Biochemist: The target is thioredoxin from Gammaproteobacteria, a small protein of thiol-disulfide exchange.

Its sequence is: MAFARDAVAVEPEAASIAASEGWLLLEFGAPWCGHCIAAQPALQALADGQALAHVKVEDGKGRPLGRAFRVTLWPTVVLLHDGQERARVVRPRDSDDLGPLLAALARG

The starting minibinder, 78 residues long, is: SSEEDIKLTEEQIKELAKMIENSATWEELEKFLAKEIGEERGKKAMRKFNKFIDKEGYLGREVPEKAEEILKKAFGNS

Co-folded model of the target and the binder:
Amino acid sequence: MAFARDAVAVEPEAASIAASEGWLLLEFGAPWCGHCIAAQPALQALADGQALAHVKVEDGKGRPLGRAFRVTLWPTVVLLHDGQERARVVRPRDSDDLGPLLAALARG
Amino acid sequence: SSEEDIKLTEEQIKELAKMIENSATWEELEKFLAKEIGEERGKKAMRKFNKFIDKEGYLGREVPEKAEEILKKAFGNS
Repeated sequence: MAFARDAVAVEPEAASIAASEGWLLLEFGAPWCGHCIAAQPALQALADGQALAHVKVEDGKGRPLGRAFRVTLWPTVVLLHDGQERARVVRPRDSDDLGPLLAALARG
Repeated sequence: SSEEDIKLTEEQIKELAKMIENSATWEELEKFLAKEIGEERGKKAMRKFNKFIDKEGYLGREVPEKAEEILKKAFGNS
């Protein structure tokens, strides 16, 4: 069980993400972003339903992790396994939009 | 139409921009606006702001980088 309500206070280093083990749902956005708020129910269902570790990272000025992941639109949600990106989705509105993440999880 | 009629003063725009740059939440921005222009108009202003960003095609990081400029375009007096 790992849905994160809040963005982390200290942005993880890219090297720490690359060294992570297992599945990680990495979400980029902003707390005032309407599309980000709209995505939260589906992301919560995914993270809790698959027991995924979930890290919510604020993107913006002076925040290098979003740049390292080439984030442009919010939210961008990246699924990693052992530090390797396996899939991503941009501005998911509901669980149907999370198909690419579910497919990657199913492949292992 | 009443959502599009919402205007903010230069002082309100500057404060809102600072809040955005400092990662204020939707609720915090809405509460500030409610205090400044009333609860109903504050809710409409938040929707207008997000619709404006989307319509104009701003990338996520561009918004905090250009917050005052964007807010002047969305809410400025003319």

Where does the binder sit?

Structural biologist: Around the target's Trp32, beside its cysteine pair, and over neighbouring loops carrying Glu58 and Thr72. The structures and every effect on binding come from a prediction model's assessment of the interface, not from measurement.

Biochemist: What do the binder mutations A24Y and W26L do?

Structural biologist: They are predicted to weaken binding greatly. Binder Trp26, in helix 2, shares a backbone hydrogen bond with target Pro31 and rests against Trp32, Gly34 and Ile37, while the binder's loop residue Ala24 only grazes the site. The mutant cannot be placed reliably. Leucine may cover too little surface, or tyrosine may not fit.

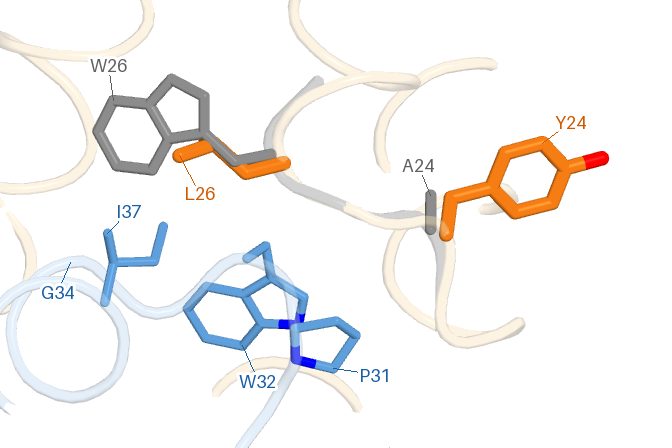
W26L and A24Y, overlaid on the earlier pose, with old side chains gray, new ones orange, and target Pro31, Trp32, Gly34 and Ile37 blue. These views use one predicted model apiece and draw its polar contacts as dashes; the text counts only contacts that most of the models share.

Biochemist: And F49M with D54I, in helix 3?

Structural biologist: That is a far poorer predicted binder, with no dependable pose. Binder Phe49 lies against target Trp32, and binder Asp54 forms a salt bridge with target Arg91. Losing either the ring or the charge could be costly.

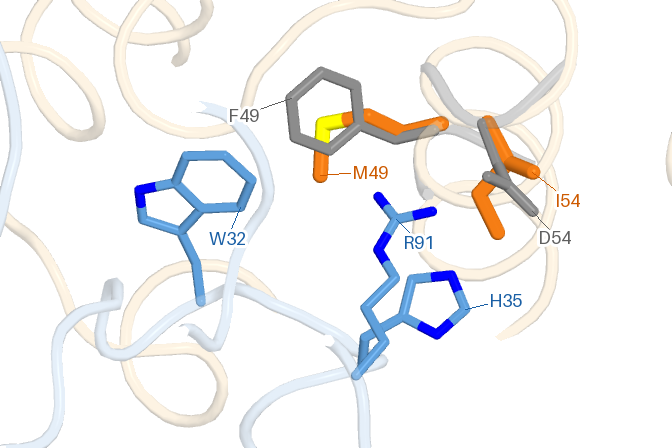
D54I and F49M, overlaid on the earlier pose near target Trp32, His35 and Arg91.

Biochemist: N50Y with R61Q?

Structural biologist: Predicted to be very harmful. Binder Asn50 hydrogen-bonds to the backbone of target Gly34. Binder Arg61, in helix 4, pairs with target Asp59 and bonds to the Val71 backbone, though it sits near the target's like-charged Arg67. Glutamine would remove attraction along with repulsion, but the mutant's placement is uncertain.

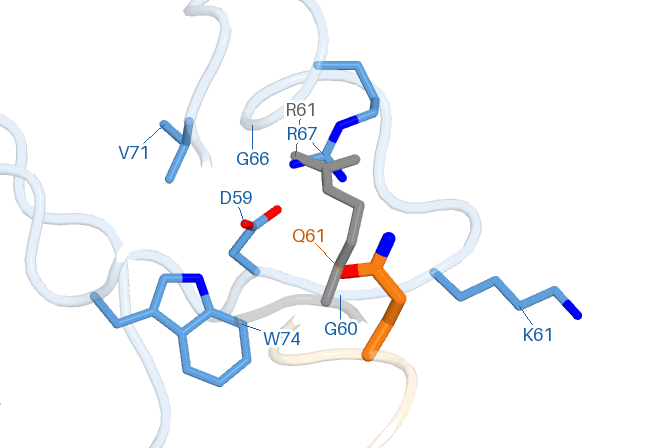
R61Q with target Asp59, Arg67, Val71 and their neighbours.

Biochemist: What about N50F with V63I?

Structural biologist: It is predicted to bind much worse and finds no clear pose. Phenylalanine's side chain cannot hydrogen-bond to target Gly34, and isoleucine may crowd target Trp32, which binder Val63 already touches.

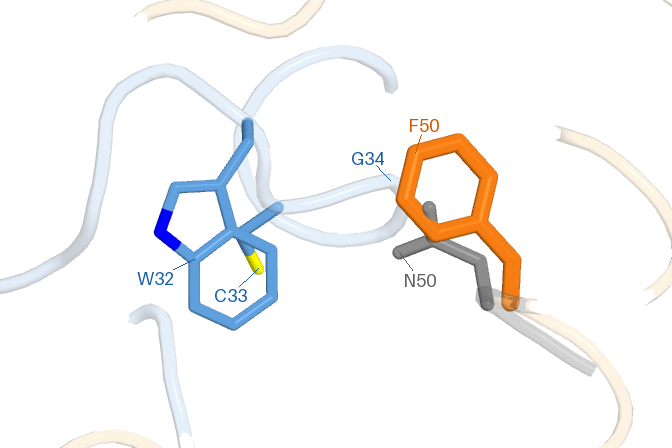
N50F, overlaid on the earlier pose beside target Trp32, Cys33 and Gly34.

Biochemist: L29I with L59I?

Structural biologist: This pair is predicted to improve binding, and the mutant becomes the working design. Like the leucines, Ile29 in helix 2 meets target Trp32 and Ile59 in a loop meets target Thr72. Binder Ile53 loses its contact with that tryptophan. Branching nearer the backbone may fit better, but the contacts don't explain the gain.

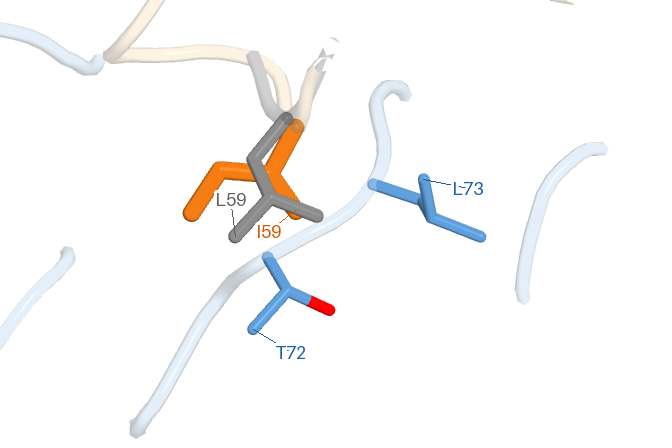
L59I beside target Thr72 and Leu73.

Biochemist: On that background, A24Y with D54Q?

Structural biologist: They are predicted to impair binding severely, leaving no reliable pose. In the working design, Asp54 hydrogen-bonds to target His35 as well as pairing with Arg91. Glutamine cannot make that salt bridge, although the bulky tyrosine is again a suspect.

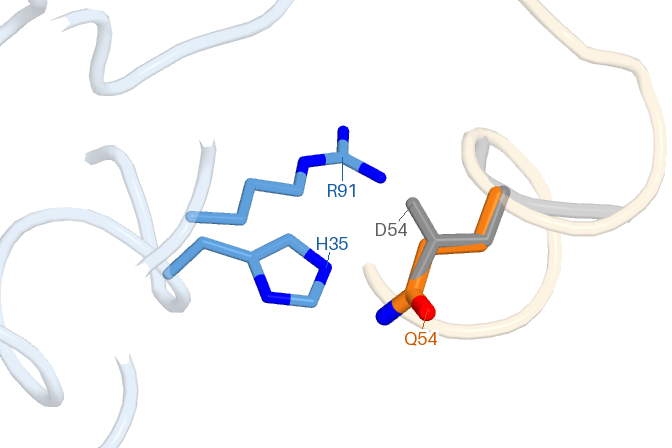
D54Q, overlaid on the earlier pose near target His35 and Arg91.

Biochemist: How do I59Y and V63F fare?

Structural biologist: The mutant is a much poorer predicted binder, and its position is unresolved. Binder Ile59 and Val63 already sit against target Thr72 and Trp32, respectively, so there may be no room for rings.

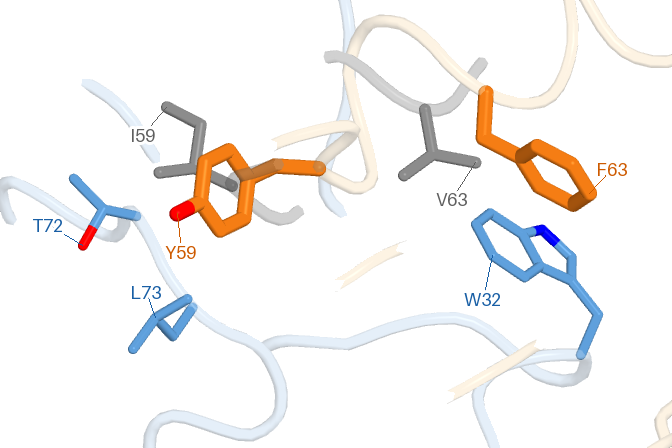
I59Y and V63F with target Trp32, Thr72 and Leu73.

Biochemist: And I20V with I59V?

Structural biologist: These are predicted to weaken binding. Binder position 20, in helix 1, still touches target Trp32, while position 59 trades target Thr72 for Leu73. Each side chain loses a carbon, which may loosen the fit.

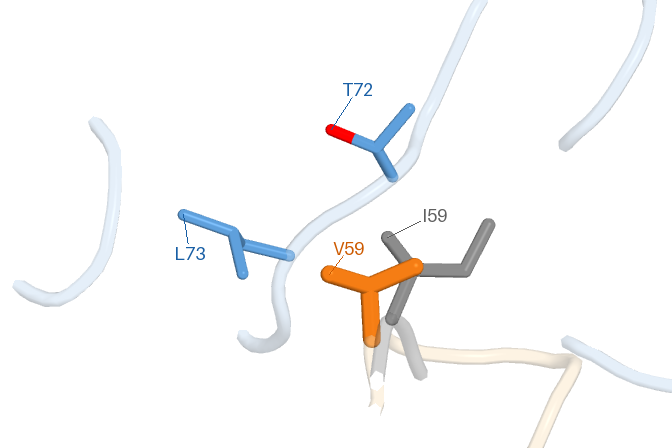
I59V beside target Thr72 and Leu73.

Biochemist: Y58I with I59E?

Structural biologist: That combination is predicted to be very harmful, with no trustworthy pose. Binder Tyr58 only brushes target Leu73, though it might support its own loop. Glutamate puts a charge where isoleucine lies against target Thr72, probably a poor exchange.

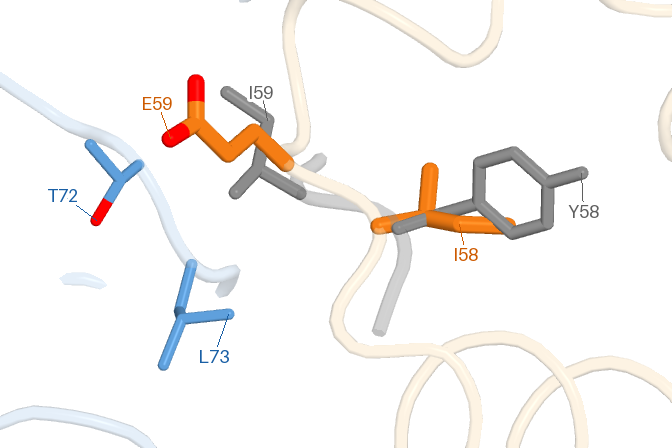
I59E and Y58I near target Thr72 and Leu73.

Biochemist: What happens with I20V and E65A?

Structural biologist: The mutant is predicted to bind far worse and cannot be positioned with confidence. Binder Ile20 contacts target Trp32, and binder Glu65 lies along target Lys61. Shortening both may remove support from the centre and the rim together.

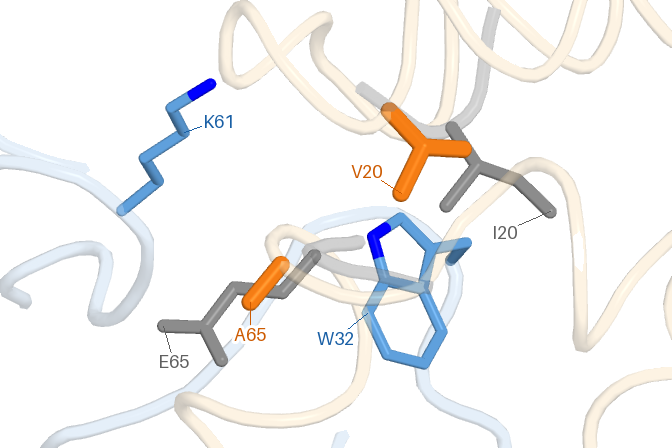
I20V and E65A with target Trp32 and Lys61.

Biochemist: N50P with D54N?

Structural biologist: They are predicted to weaken binding sharply, and no clear pose emerges. Proline cannot donate the hydrogen bond to target Gly34 and may distort helix 3, while asparagine lacks the charge that pairs with target Arg91.

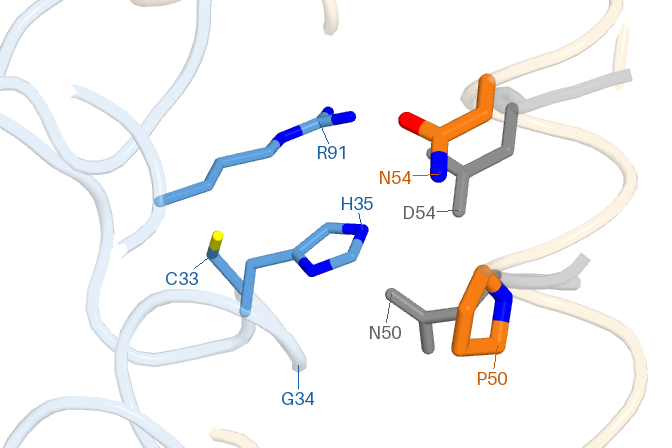
D54N and N50P, overlaid on the earlier pose near target Gly34, His35 and Arg91.

Biochemist: And I29R with F49K?

Structural biologist: A far poorer predicted binder, again without a settled pose. Both original residues help form the hydrophobic pocket for target Trp32. Burying positive charges there is probably expensive and might disturb the binder's fold.

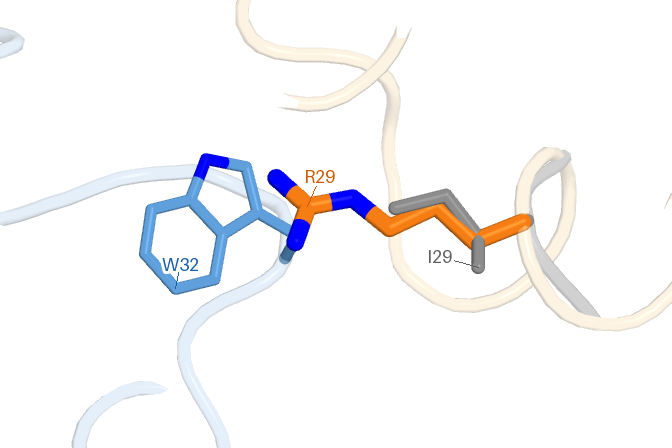
I29R, overlaid on the earlier pose beside target Trp32.

Biochemist: W26I with P64F?

Structural biologist: These are predicted to impair binding heavily. Binder Trp26 spans the target's surface from Pro31 to Ile37, and binder Pro64 nestles against target Trp32 and Trp74. Isoleucine may leave a gap, or phenylalanine may clash, but the mutant's pose is too uncertain to tell.

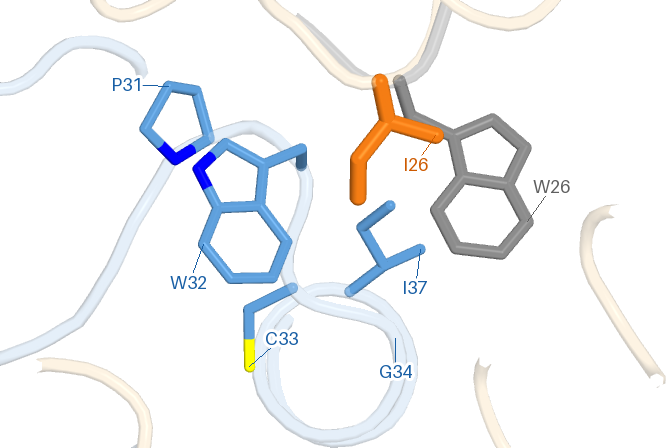
W26I, overlaid on the earlier pose near target Pro31, Trp32, Gly34 and Ile37.

Biochemist: What about S23M with D54's helix neighbour mutated too, as N50D?

Structural biologist: The mutant is predicted to bind better and becomes the working design. Binder Ser23, in a loop, touches target Pro31 and hydrogen-bonds to Glu58. Methionine gives up that bond but lies across target Ala30, Pro31, Glu58 and Arg63. Binder Asp50 hardly reaches target Gly34. Elsewhere, binder Ile20 gains a backbone hydrogen bond to target Trp32, and binder Glu65 a salt bridge with target Arg67. The added contacts plausibly outweigh the lost bonds, though neither mutation is isolated.

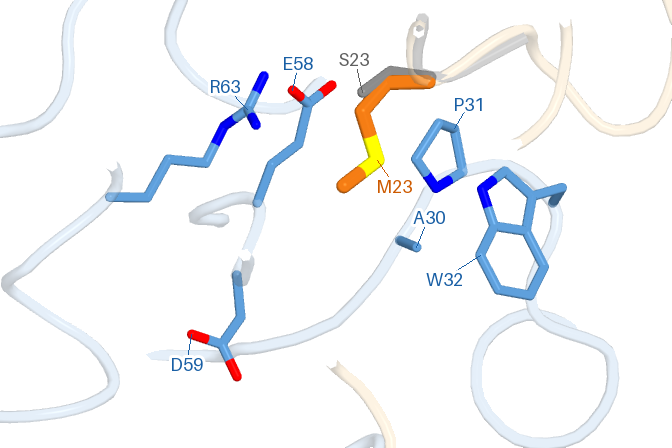
S23M among target Ala30, Pro31, Glu58 and Arg63.

Biochemist: From there, Y58V with I59R?

Structural biologist: Predicted to be very harmful. Binder position 58 loses its light touch on target Leu73, and Arg59 merely skims target Thr72 and Leu73. Binder Arg61 regains a salt bridge with target Asp59, apparently too little to replace isoleucine's packing.

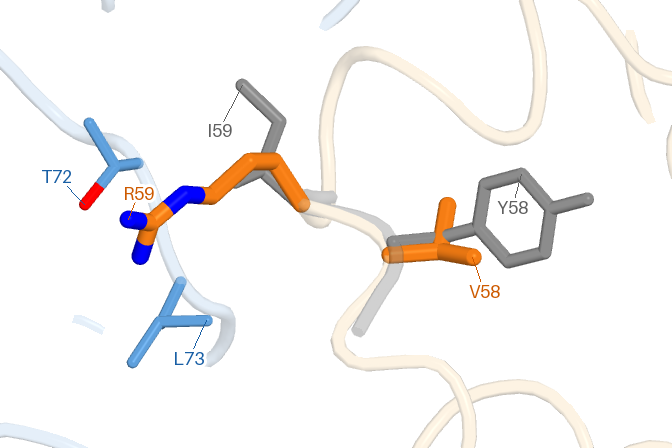
I59R and Y58V near target Thr72 and Leu73.

Biochemist: I59L with V63I?

Structural biologist: This is a poorer predicted binder. The two positions keep their target partners, Thr72 and Trp32, but binder Glu65 loses its salt bridge with target Arg67. That fits a preference for isoleucine at 59, although V63I could equally be responsible.

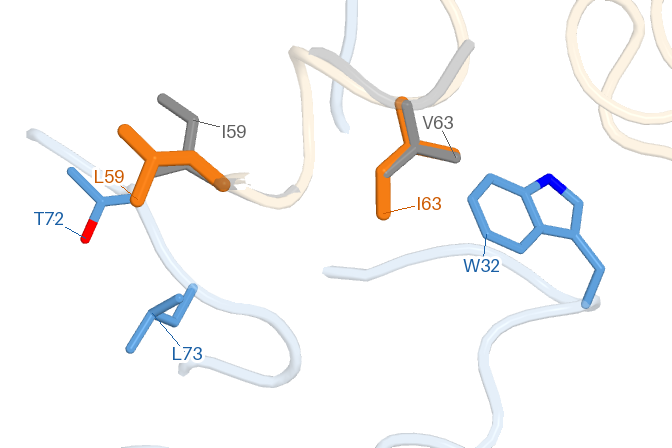
I59L and V63I with target Trp32, Thr72 and Leu73.

Biochemist: How about M23Y with I29V?

Structural biologist: They are predicted to weaken binding greatly, with no convincing pose. A rigid ring may not follow the target's surface between Pro31 and Arg63 as methionine does, and valine may underfill the pocket for target Trp32.

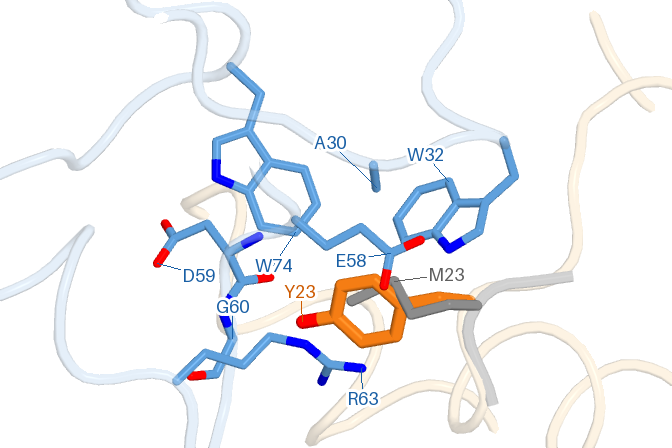
M23Y, overlaid on the earlier pose near target Ala30, Trp32, Glu58 and Arg63.

Biochemist: And T25Y with D50N?

Structural biologist: They are predicted to strengthen binding, and both are kept. Tyr25, in the binder's loop, retains threonine's contact with target Pro31 and reaches far enough to hydrogen-bond to target Asp6. The restored Asn50 bonds again to the backbone of target Gly34, probably because its amide can donate a hydrogen bond where aspartate cannot. Binder Glu65 also regains contact with target Lys61. Either mutation could supply the gain.

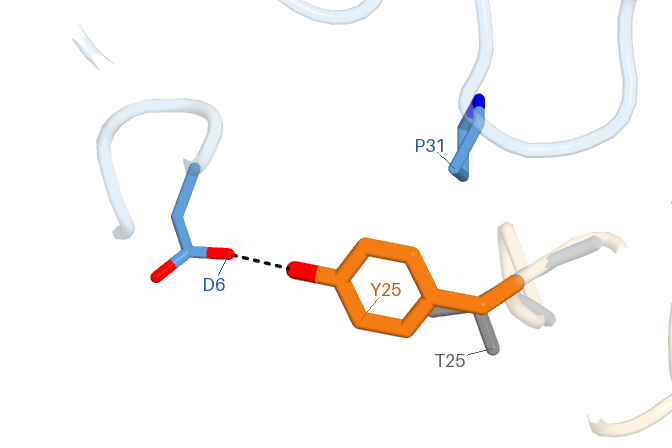
T25Y beside target Asp6 and Pro31.

Biochemist: Which design is best overall?

Structural biologist: That one, a far better predicted binder than the start. It carries S23M, T25Y, L29I and L59I, and its interface is modelled with confidence.

Its sequence is: SSEEDIKLTEEQIKELAKMIENMAYWEEIEKFLAKEIGEERGKKAMRKFNKFIDKEGYIGREVPEKAEEILKKAFGNS

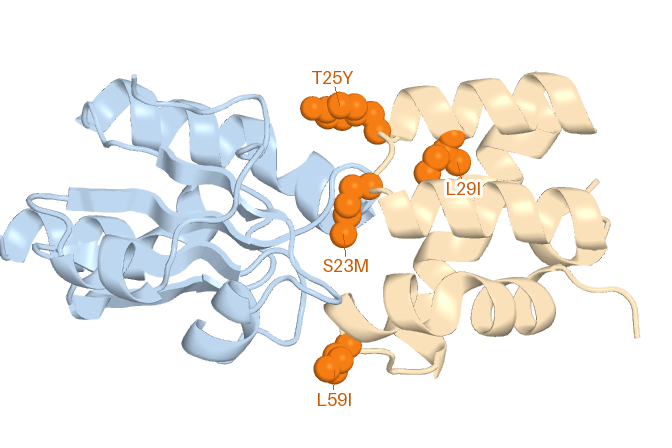
The final complex, with the target pale blue, the binder pale orange and side chains that differ from the start as orange spheres.

Biochemist: So what does this target want from a binder?

Structural biologist: The mutations come in pairs, so preferences at single positions are inferences. The predictions favor a close-fitting hydrophobic pocket for target Trp32, built from binder Ile20, Trp26, Ile29, Phe49, Val63 and Pro64. Beside it, binder Ile59 and the Gly60 backbone hold target Thr72, while a flexible Met23 and a long, hydrogen-bonding Tyr25 extend the interface around target Pro31.

At the rim they favor matched polar groups: binder Asn50 for target Gly34, a negative Asp54 for target His35 and Arg91, and binder Glu65 for target Lys61 and Arg67. They argue against charges in the pocket or at binder position 59, against shrinking Ile20 or Trp26, against enlarging Val63, and against neutralizing Asp54 or placing aromatic rings at 24 or 50.